# Designing an antibody Fv against ribosomal protein eL38

How do you grip a surface where greasy side chains sit right beside charged ones? That is the problem at this site on eL38, a protein of the eukaryotic large ribosomal subunit. Leucines and prolines lie among lysines, arginine and aspartate, so a binder has to cover hydrocarbon while leaving each charge either water or a partner.

Here is the target: MNRIEEIKDFLLTARRKDAKSVKIKKNKNNVKFKVRCSKYLYTLVITDKEKAEKLKQSLPPGDLEEQKALVCSRLV

And here is our starting Fv: VH: QVQLVQSGAEVKKPGSSVKVSCKASGGTFSKSYFHWVRQAPGQGLEWIGRIYPSKGSTNYNQKFKGRATITADKSTSTAYMELSSLRSEDTAVYYCARSAGLSGGELDYWGQGTLVTVSS VL: QIQLTQSPSSLSASVGDRVTITCSASSSYLFIYWYQQKPGKAPKAWIYYSPKLQSGVPSRFSGSGSGTDYTLTISSLQPEDFATYYCQQHYGNLYTFGGGTKVEIK

Predicted complex (target, then binder):
């Protein structure tokens, strides 16, 4: 997994011709933004909740997949 | 190499409707957003709305909701904007513009514009 | 609803001058876009994710700012730079342009 440190680098990665999808995972203590490219999955981790929301709202909503920390299982 | 070609100028009477077309080439039509932006003479740019052809979903500036209808035809790679109940203040150049699906909201390619004149 | 206020609305300058245009947003944001428009022509994308320049934009142009306040600067104005410049941003599904700054020859 390739880590991106800055919001603008994430946005430039999502701008690449080979970028296929963006996923957002909200965890208890951070939000992860992931862009799938041809070879790699690039991840930006944001701990500032307000900044994460602004980034989410700056992305085109039609292609975003949002994942929440949701456990839906039956343990035997 | 993305190119947007719009339909020709129109002269309309108050109360009528106009439908402007925007034919796209050189890109992935269904995976792009198409926007309509107008500019009245001597005035700034005003966003009307957009469509995502892959899903047919639209969003409008509240000012034009109820009068503007944005559609797309994937088979001809053409976006349309219809504005109804025209008034003299709707006289403007109407532009179509594209934004890429994943990279955010910049309008990176623009059509040549279509002058719509509404005479009272 | 986001509002973008550009300042000044117009300015007169000479070739070689340093020109600064401002764009103020009604709420804090991550970045902004800039467009150049010449009379009778469609706008052109100019600066994205401020401060990144579009391909073909001369290096005398720069973008800066963050939060609510952004600037476009031309370090040494050239004849081809006389145009109207617009800032733009979007929040979710809604797009907003600034009122424009017309750069005129003195």
């Amino acid at each position: 997994m390739n880590r991106i440190e800055e919001i603008k680098d994430f946005l430039l990665t999502a701008r690449r011709k080979d970028a296929k999808s963006v996923k957002i995972k909200k965890n208890k203590n951070n939000v992860k933004f992931k862009v799938r490219c041809s070879k790699y999955l690039y991840t930006l981790v944001i701990t500032d909740k307000e900044k994460a929301e602004k980034l989410k709202q700056s992305l085109p909503p039609g292609d975003l997949e949002e994942q929440k920390a949701l456990v839906c299982s039956r343990l035997v | 190499q993305v190119q947007l070609v719009q339909s020709g100028a129109e002269v309309k009477k108050p109360g009528s409707s106009v439908k402007v077309s925007c034919k796209a080439s050189g890109g992935t039509f269904s995976k792009s957003y198409f926007h309509w932006v107008r500019q009245a003479p001597g005035q700034g740019l005003e966003w009307i709305g957009r469509i995502y052809p892959s899903k047919g979903s639209t969003n409008y500036n509240q000012k034009f909701k109820g009068r503007a209808t944005i559609t797309a035809d994937k088979s001809t790679s053409t976006a349309y904007m219809e504005l109804s109940s025209l008034r003299s203040e709707d006289t403007a150049v109407y532009y179509c513009a594209r934004s890429a699906g994943l990279s955010g909201g910049e309008l990176d390619y623009w059509g040549q514009g279509t002058l719509v004149t509404v005479s009272s | 609803q986001i509002q973008l206020t550009q300042s000044p609305s117009s300015l007169s300058a000479s070739v070689g001058d340093r020109v600064t245009i401002t764009c103020s947003a009604s709420s804090s944001y991550l970045f902004i876009y800039w467009y150049q428009q010449k009379p009778g022509k469609a706008p052109k994308a100019w600066i994205y994710y401020s401060p990144k320049l579009q391909s073909g934009v001369p290096s005398r142009f720069s973008g800066s700012g963050s939060g609510t306040d952004y600037t476009l600067t031309i370090s040494s104005l050239q004849p081809e730079d006389f145009a109207t410049y617009y800032c733009q941003q979007h929040y979710g599904n809604l797009y907003t342009f600034g009122g424009g700054t017309k750069v005129e020859i003195k």

Every structure and binding effect here is computed rather than measured, and may be mistaken. Binder residues carry HC or LC for heavy or light chain, and residues without a prefix belong to the target. Numbering is sequential along each chain, not by an antibody scheme.

At the start, HC L102 lies against the target from A19 to V22, HC E106 forms a salt bridge with R15, and HC Y33 and HC Y52 meet the loop from P60 to D63. The light chain covers helical surface around L11, L12 and K54 to S58. We compare each variant with the working design, meaning the best one so far.

1. Now, when it comes to HC G104P, predicted binding to the target gets better. This glycine in CDR-H3 only grazes S58 and P60, whereas proline rests against L59 and P60. Its ring plausibly supplies hydrocarbon to a nonpolar patch while stiffening the binder's loop. LC Y48 also gains a hydrogen bond to R15, though HC S103 eases away from that arginine. We carry the proline forward.

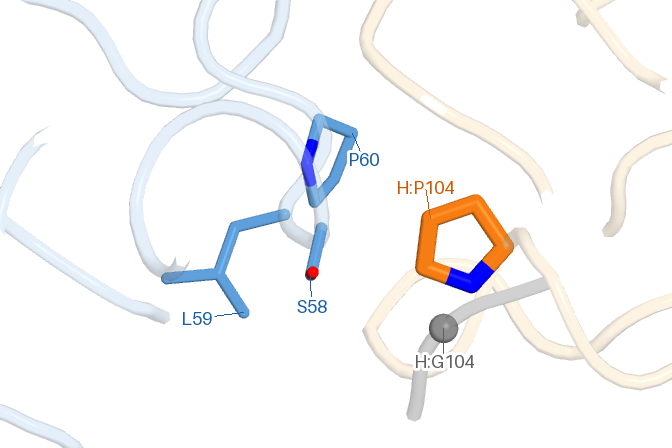
HC G104P is shown near target S58, L59 and P60, with the old side chain gray, the new one orange and the target's residues blue. Dashes in these pictures mark polar contacts in a single prediction; the text goes by what most predictions agree on, which may be fewer bonds.

2. Judged against the working design, HC S103Y confers greatly diminished binding in the prediction. The serine, also in CDR-H3, lightly brushes A14 and R15. With tyrosine, this variant cannot be placed reliably on the target, so we have no trustworthy contacts to explain the loss.

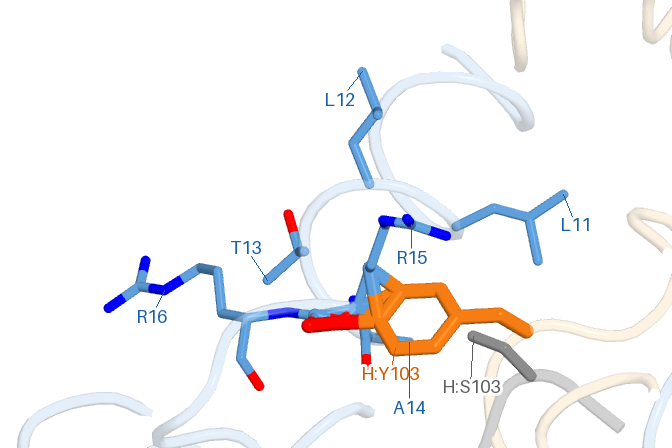
HC S103Y is shown beside the target stretch from L11 to R16.

3. In the LC G92I variant, the binder's modelled hold is much weaker. This CDR-L3 glycine hydrogen-bonds to Q57 through its backbone. Isoleucine keeps the bond between the backbones and leans on Q57, but the other hydrogen bond disappears, and LC S28 and LC Y91 lose contacts with K54. Perhaps a side chain disturbs the close approach that glycine allows.

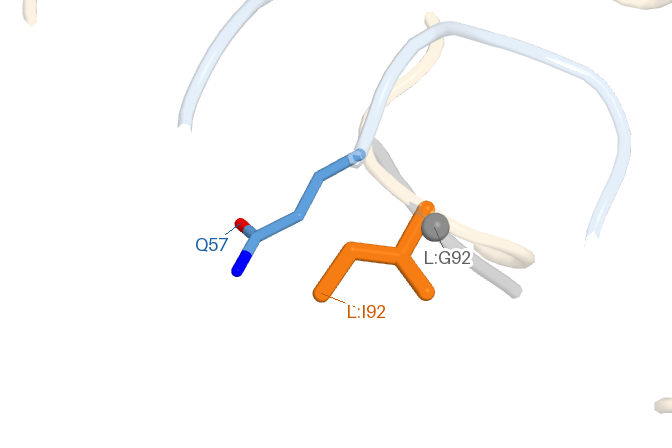
LC G92I is shown with target Q57.

4. When it comes to HC S103D, computed binding gets worse. Aspartate turns serine's faint touch into packing and a salt bridge with R15, which sounds attractive. But the binder shifts: although HC Y33 and HC R50 find new hydrogen bonds to the target backbone, HC P104 leaves P60 and LC S28 lets go of K54. The charge pair apparently fails to pay for that rearrangement.

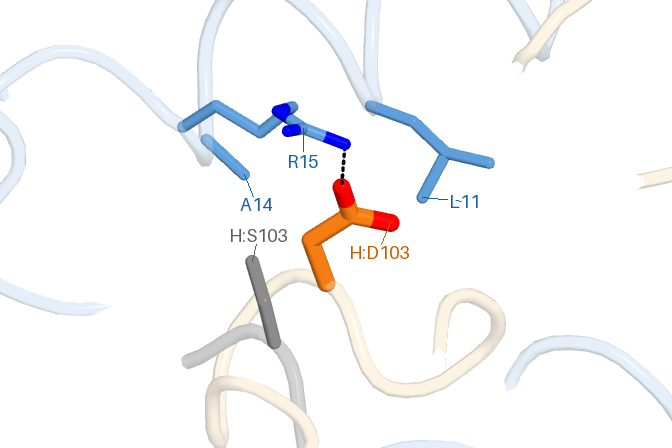
HC S103D is shown with target L11, A14 and R15.

5. Against the working design, LC Y29I confers improved predicted binding. Neither residue at this CDR-L1 position makes a lasting contact with the target. Elsewhere, HC K55 gains a hydrogen bond to the backbone of D63, while LC S28 loses its backbone bond to K54 and LC Y49 comes off L12 and R15. The effect looks indirect, and the contacts don't really explain it. The isoleucine joins the proline in our working design.

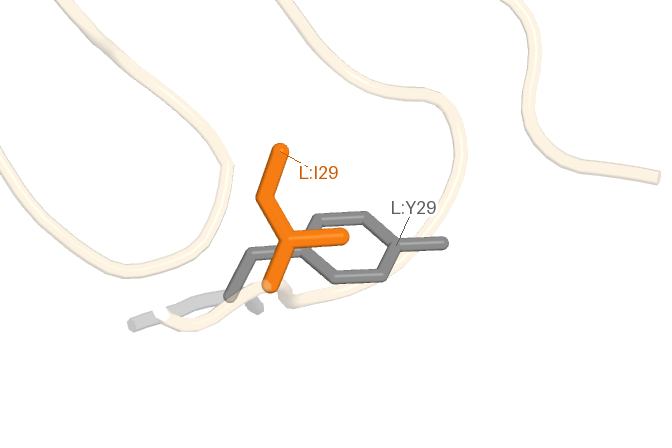
LC Y29I is shown with no target residue near enough to draw.

6. In the HC S103F variant, the expected hold on the target is weaker. Where serine hardly reaches A14 and R15, phenylalanine meets L11, A14, V22, L59 and P60. However, HC P104 loses L59, and the hydrogen bonds from LC Y48 to R15 and HC K55 to D63 go. The ring may be competing for surface that the proline already covers.

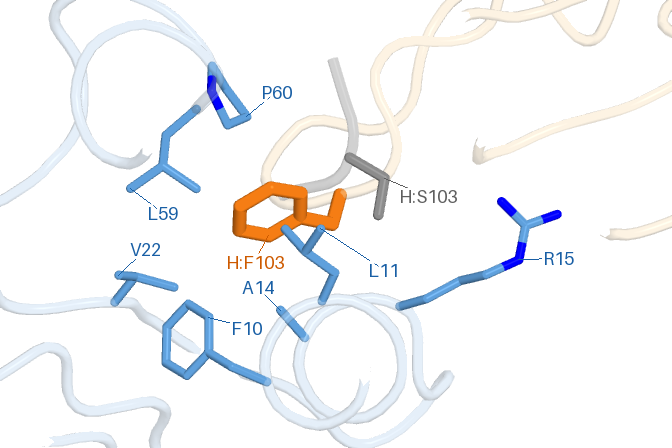
HC S103F is shown among target L11, A14, R15, V22, L59 and P60.

7. Now, with LC Q54F, predicted binding gets worse. The glutamine in CDR-L2 hydrogen-bonds to R15. Phenylalanine has no polar group to do that and only skims the arginine, and LC Y48 loses its own bond to R15. LC Y49 regains packing on L12 and R15, but a polar partner seems more valuable here.

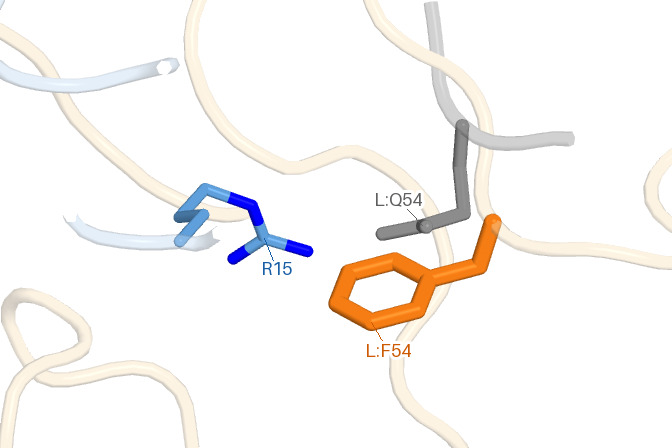
LC Q54F is shown with target R15.

8. Compared with the working design, HC S103R confers sharply diminished computed binding. Unlike the small serine, arginine presses against R15, bringing positive charge next to positive charge. Repulsion is the likely cost, and HC L102 also loses its contact with A14.

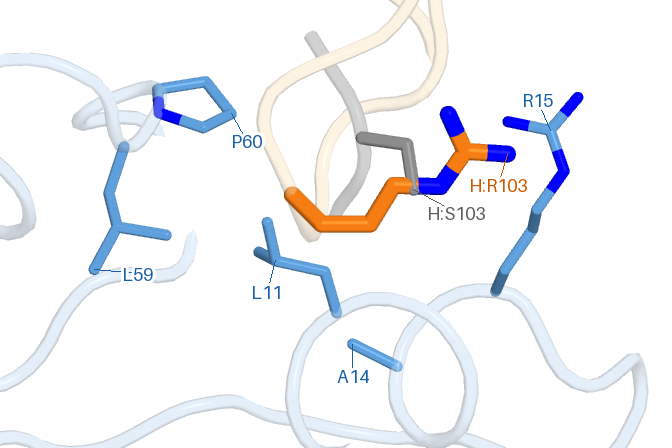
HC S103R is shown with target L11, A14, R15, L59 and P60.

9. In the HC L102I variant, the predicted hold is far weaker. Leucine in CDR-H3 touches A14 as well as the run from A19 to V22. Isoleucine keeps that run but misses A14, and elsewhere LC L30 loses I7. These side chains are isomers, so the result points to shape: branching nearer the backbone probably fits this surface less well.

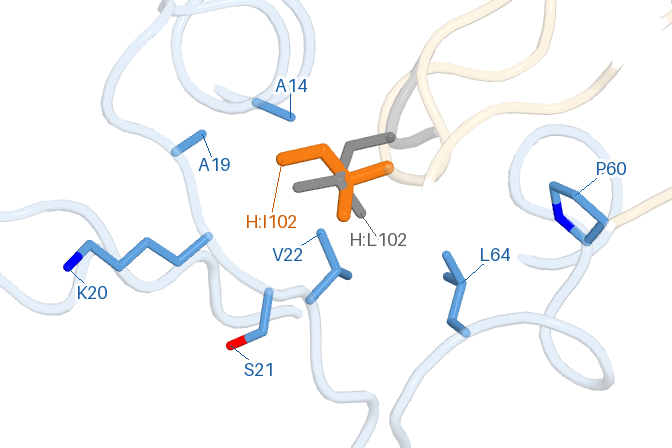
HC L102I is shown with target A14, A19 to V22, P60 and L64.

10. When it comes to LC G92Q, modelled binding gets much worse. Like isoleucine, glutamine keeps the bond between backbones and packs against Q57, while giving up glycine's other hydrogen bond to it. A polar and a greasy replacement both fare badly, which suggests that this position needs glycine's small size or backbone freedom.

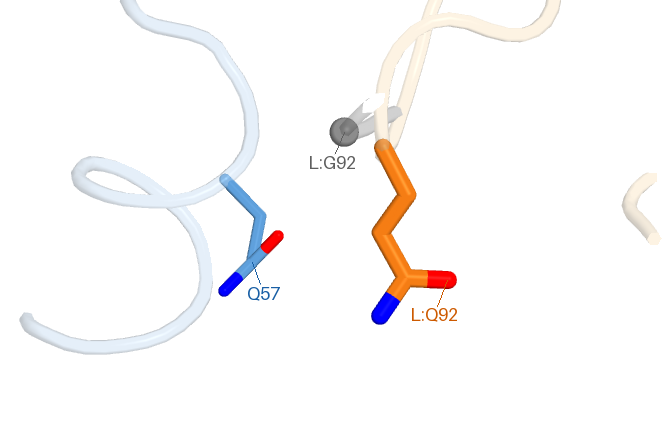
LC G92Q is shown with target Q57.

11. Judged against the working design, LC N93G confers diminished predicted binding. This CDR-L3 asparagine just reaches P61, and glycine instead makes a glancing contact with Q57. HC K55 also loses its bond to the D63 backbone. Those small changes explain little, though consecutive glycines might leave the loop too floppy.

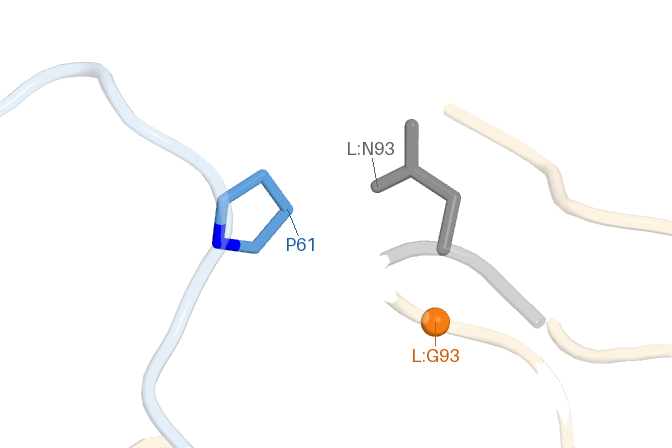
LC N93G is shown with target P61.

12. In the HC K55Y variant, the computed hold is weaker. The CDR-H2 lysine hydrogen-bonds to the backbone of D63 and lies against L64, whereas tyrosine settles on P61 and G62. The binder moves, gaining hydrogen bonds to the target backbone from Q57 to L59, but HC L102 loses K20, HC P104 loses P60 and LC S28 loses K54. A flexible, positive side chain probably suits this acidic stretch better.

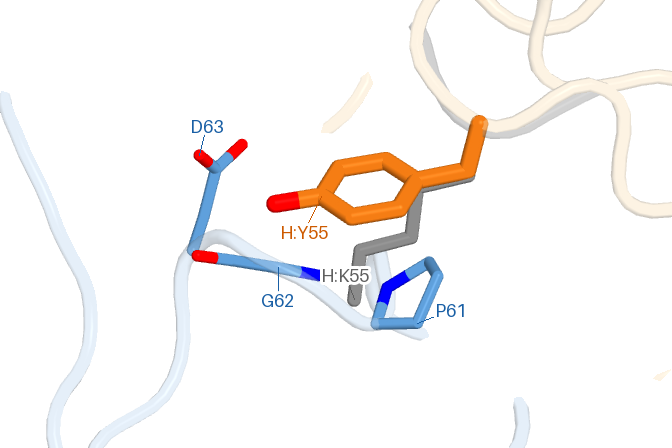
HC K55Y is shown near target P61, G62 and D63, with the old binder laid onto the new pose.

13. Now, when it comes to HC S103Y on the present working design, predicted binding gets better. Tyrosine packs against A14 and R15, which serine scarcely touches, plausibly covering the alanine and the arginine's hydrocarbon stem. HC K31 gains a salt bridge with D63, and HC Y33 a hydrogen bond to the G62 backbone. In exchange, HC L102 gives up A14, and the hydrogen bonds from LC Y48 to R15 and HC K55 to the D63 backbone go. This sequence differs from variant 2 only by LC Y29I, so context seems to matter, although that earlier pose is too uncertain to tell us how. We keep the tyrosine.

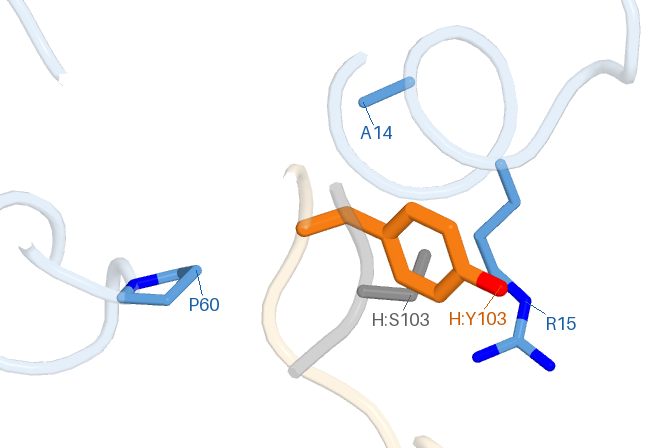
HC S103Y is shown with target A14, R15 and P60.

14. Set against the working design, LC Y91T confers greatly diminished modelled binding. The CDR-L3 tyrosine spans K54 and Q57, a helical turn apart, while threonine reaches only Q57. LC S28 also loses its hydrogen bond to K54. The ring's reach appears to secure this side of the interface.

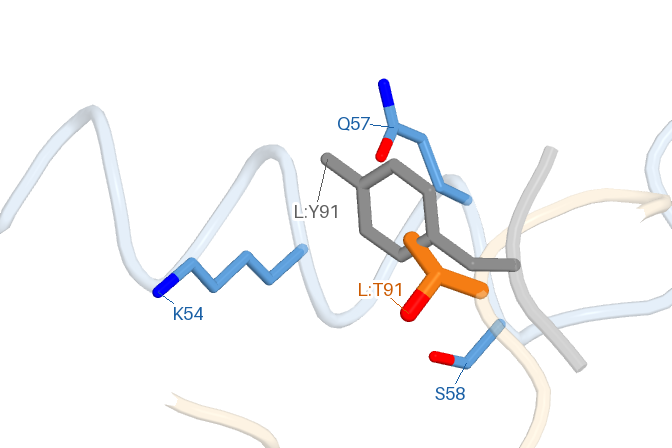
LC Y91T is shown with target K54, Q57 and S58.

15. In the HC P104G variant, the binder's predicted hold is weaker. Proline by now sits against L11, L59 and P60, and glycine retains only a trace of contact with P60. A hydrogen bond gained from LC H90 to the S58 backbone evidently doesn't compensate. This reversal agrees with variant 1, and the proline stays.

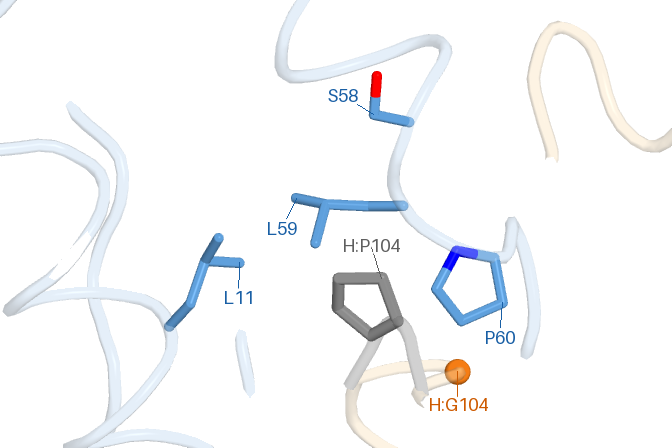
HC P104G is shown with target L11, S58, L59 and P60.

The best design overall is variant 13, which carries HC S103Y, HC G104P and LC Y29I and is predicted to bind far better than the start.

Here is its sequence: VH: QVQLVQSGAEVKKPGSSVKVSCKASGGTFSKSYFHWVRQAPGQGLEWIGRIYPSKGSTNYNQKFKGRATITADKSTSTAYMELSSLRSEDTAVYYCARSAGLYPGELDYWGQGTLVTVSS VL: QIQLTQSPSSLSASVGDRVTITCSASSSILFIYWYQQKPGKAPKAWIYYSPKLQSGVPSRFSGSGSGTDYTLTISSLQPEDFATYYCQQHYGNLYTFGGGTKVEIK

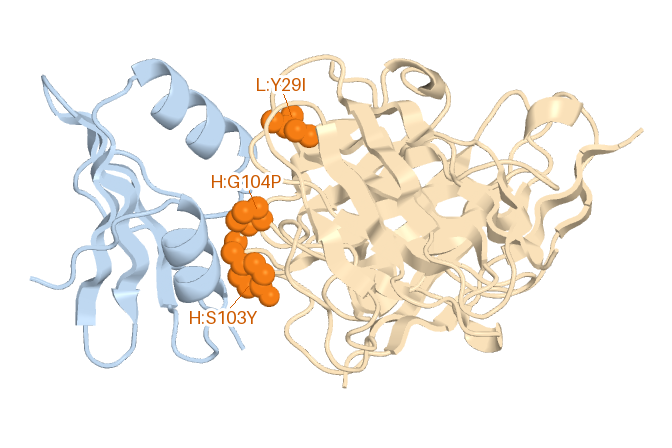
The whole final complex is shown with the target pale blue, the binder pale orange and the side chains that differ from the start as orange spheres.

So what does this target want? In CDR-H3, the predictions favor closely fitted packing: leucine at HC 102 along A19 to V22, proline at HC 104 over L11, L59 and P60, and tyrosine at HC 103 against A14 and R15. That tyrosine is favored only in the variant that also has isoleucine at LC 29, a residue with no steady target contact.

Around this core, they favor polar partners for the charges, with glutamine at LC 54 near R15 and lysine at HC 55 near D63. HC E106 and HC K31 make salt bridges to R15 and D63 respectively, though no swap tests them. In CDR-L3, they favor tyrosine at LC 91 across K54 and Q57, glycine at LC 92 for backbone bonding to Q57, and asparagine at LC 93 beside P61.

The predictions argue against arginine, aspartate or phenylalanine at HC 103, isoleucine at HC 102, and the aromatic swaps at LC 54 and HC 55. They also disfavor shrinking LC 91, adding bulk at LC 92, and putting glycine at HC 104 or LC 93.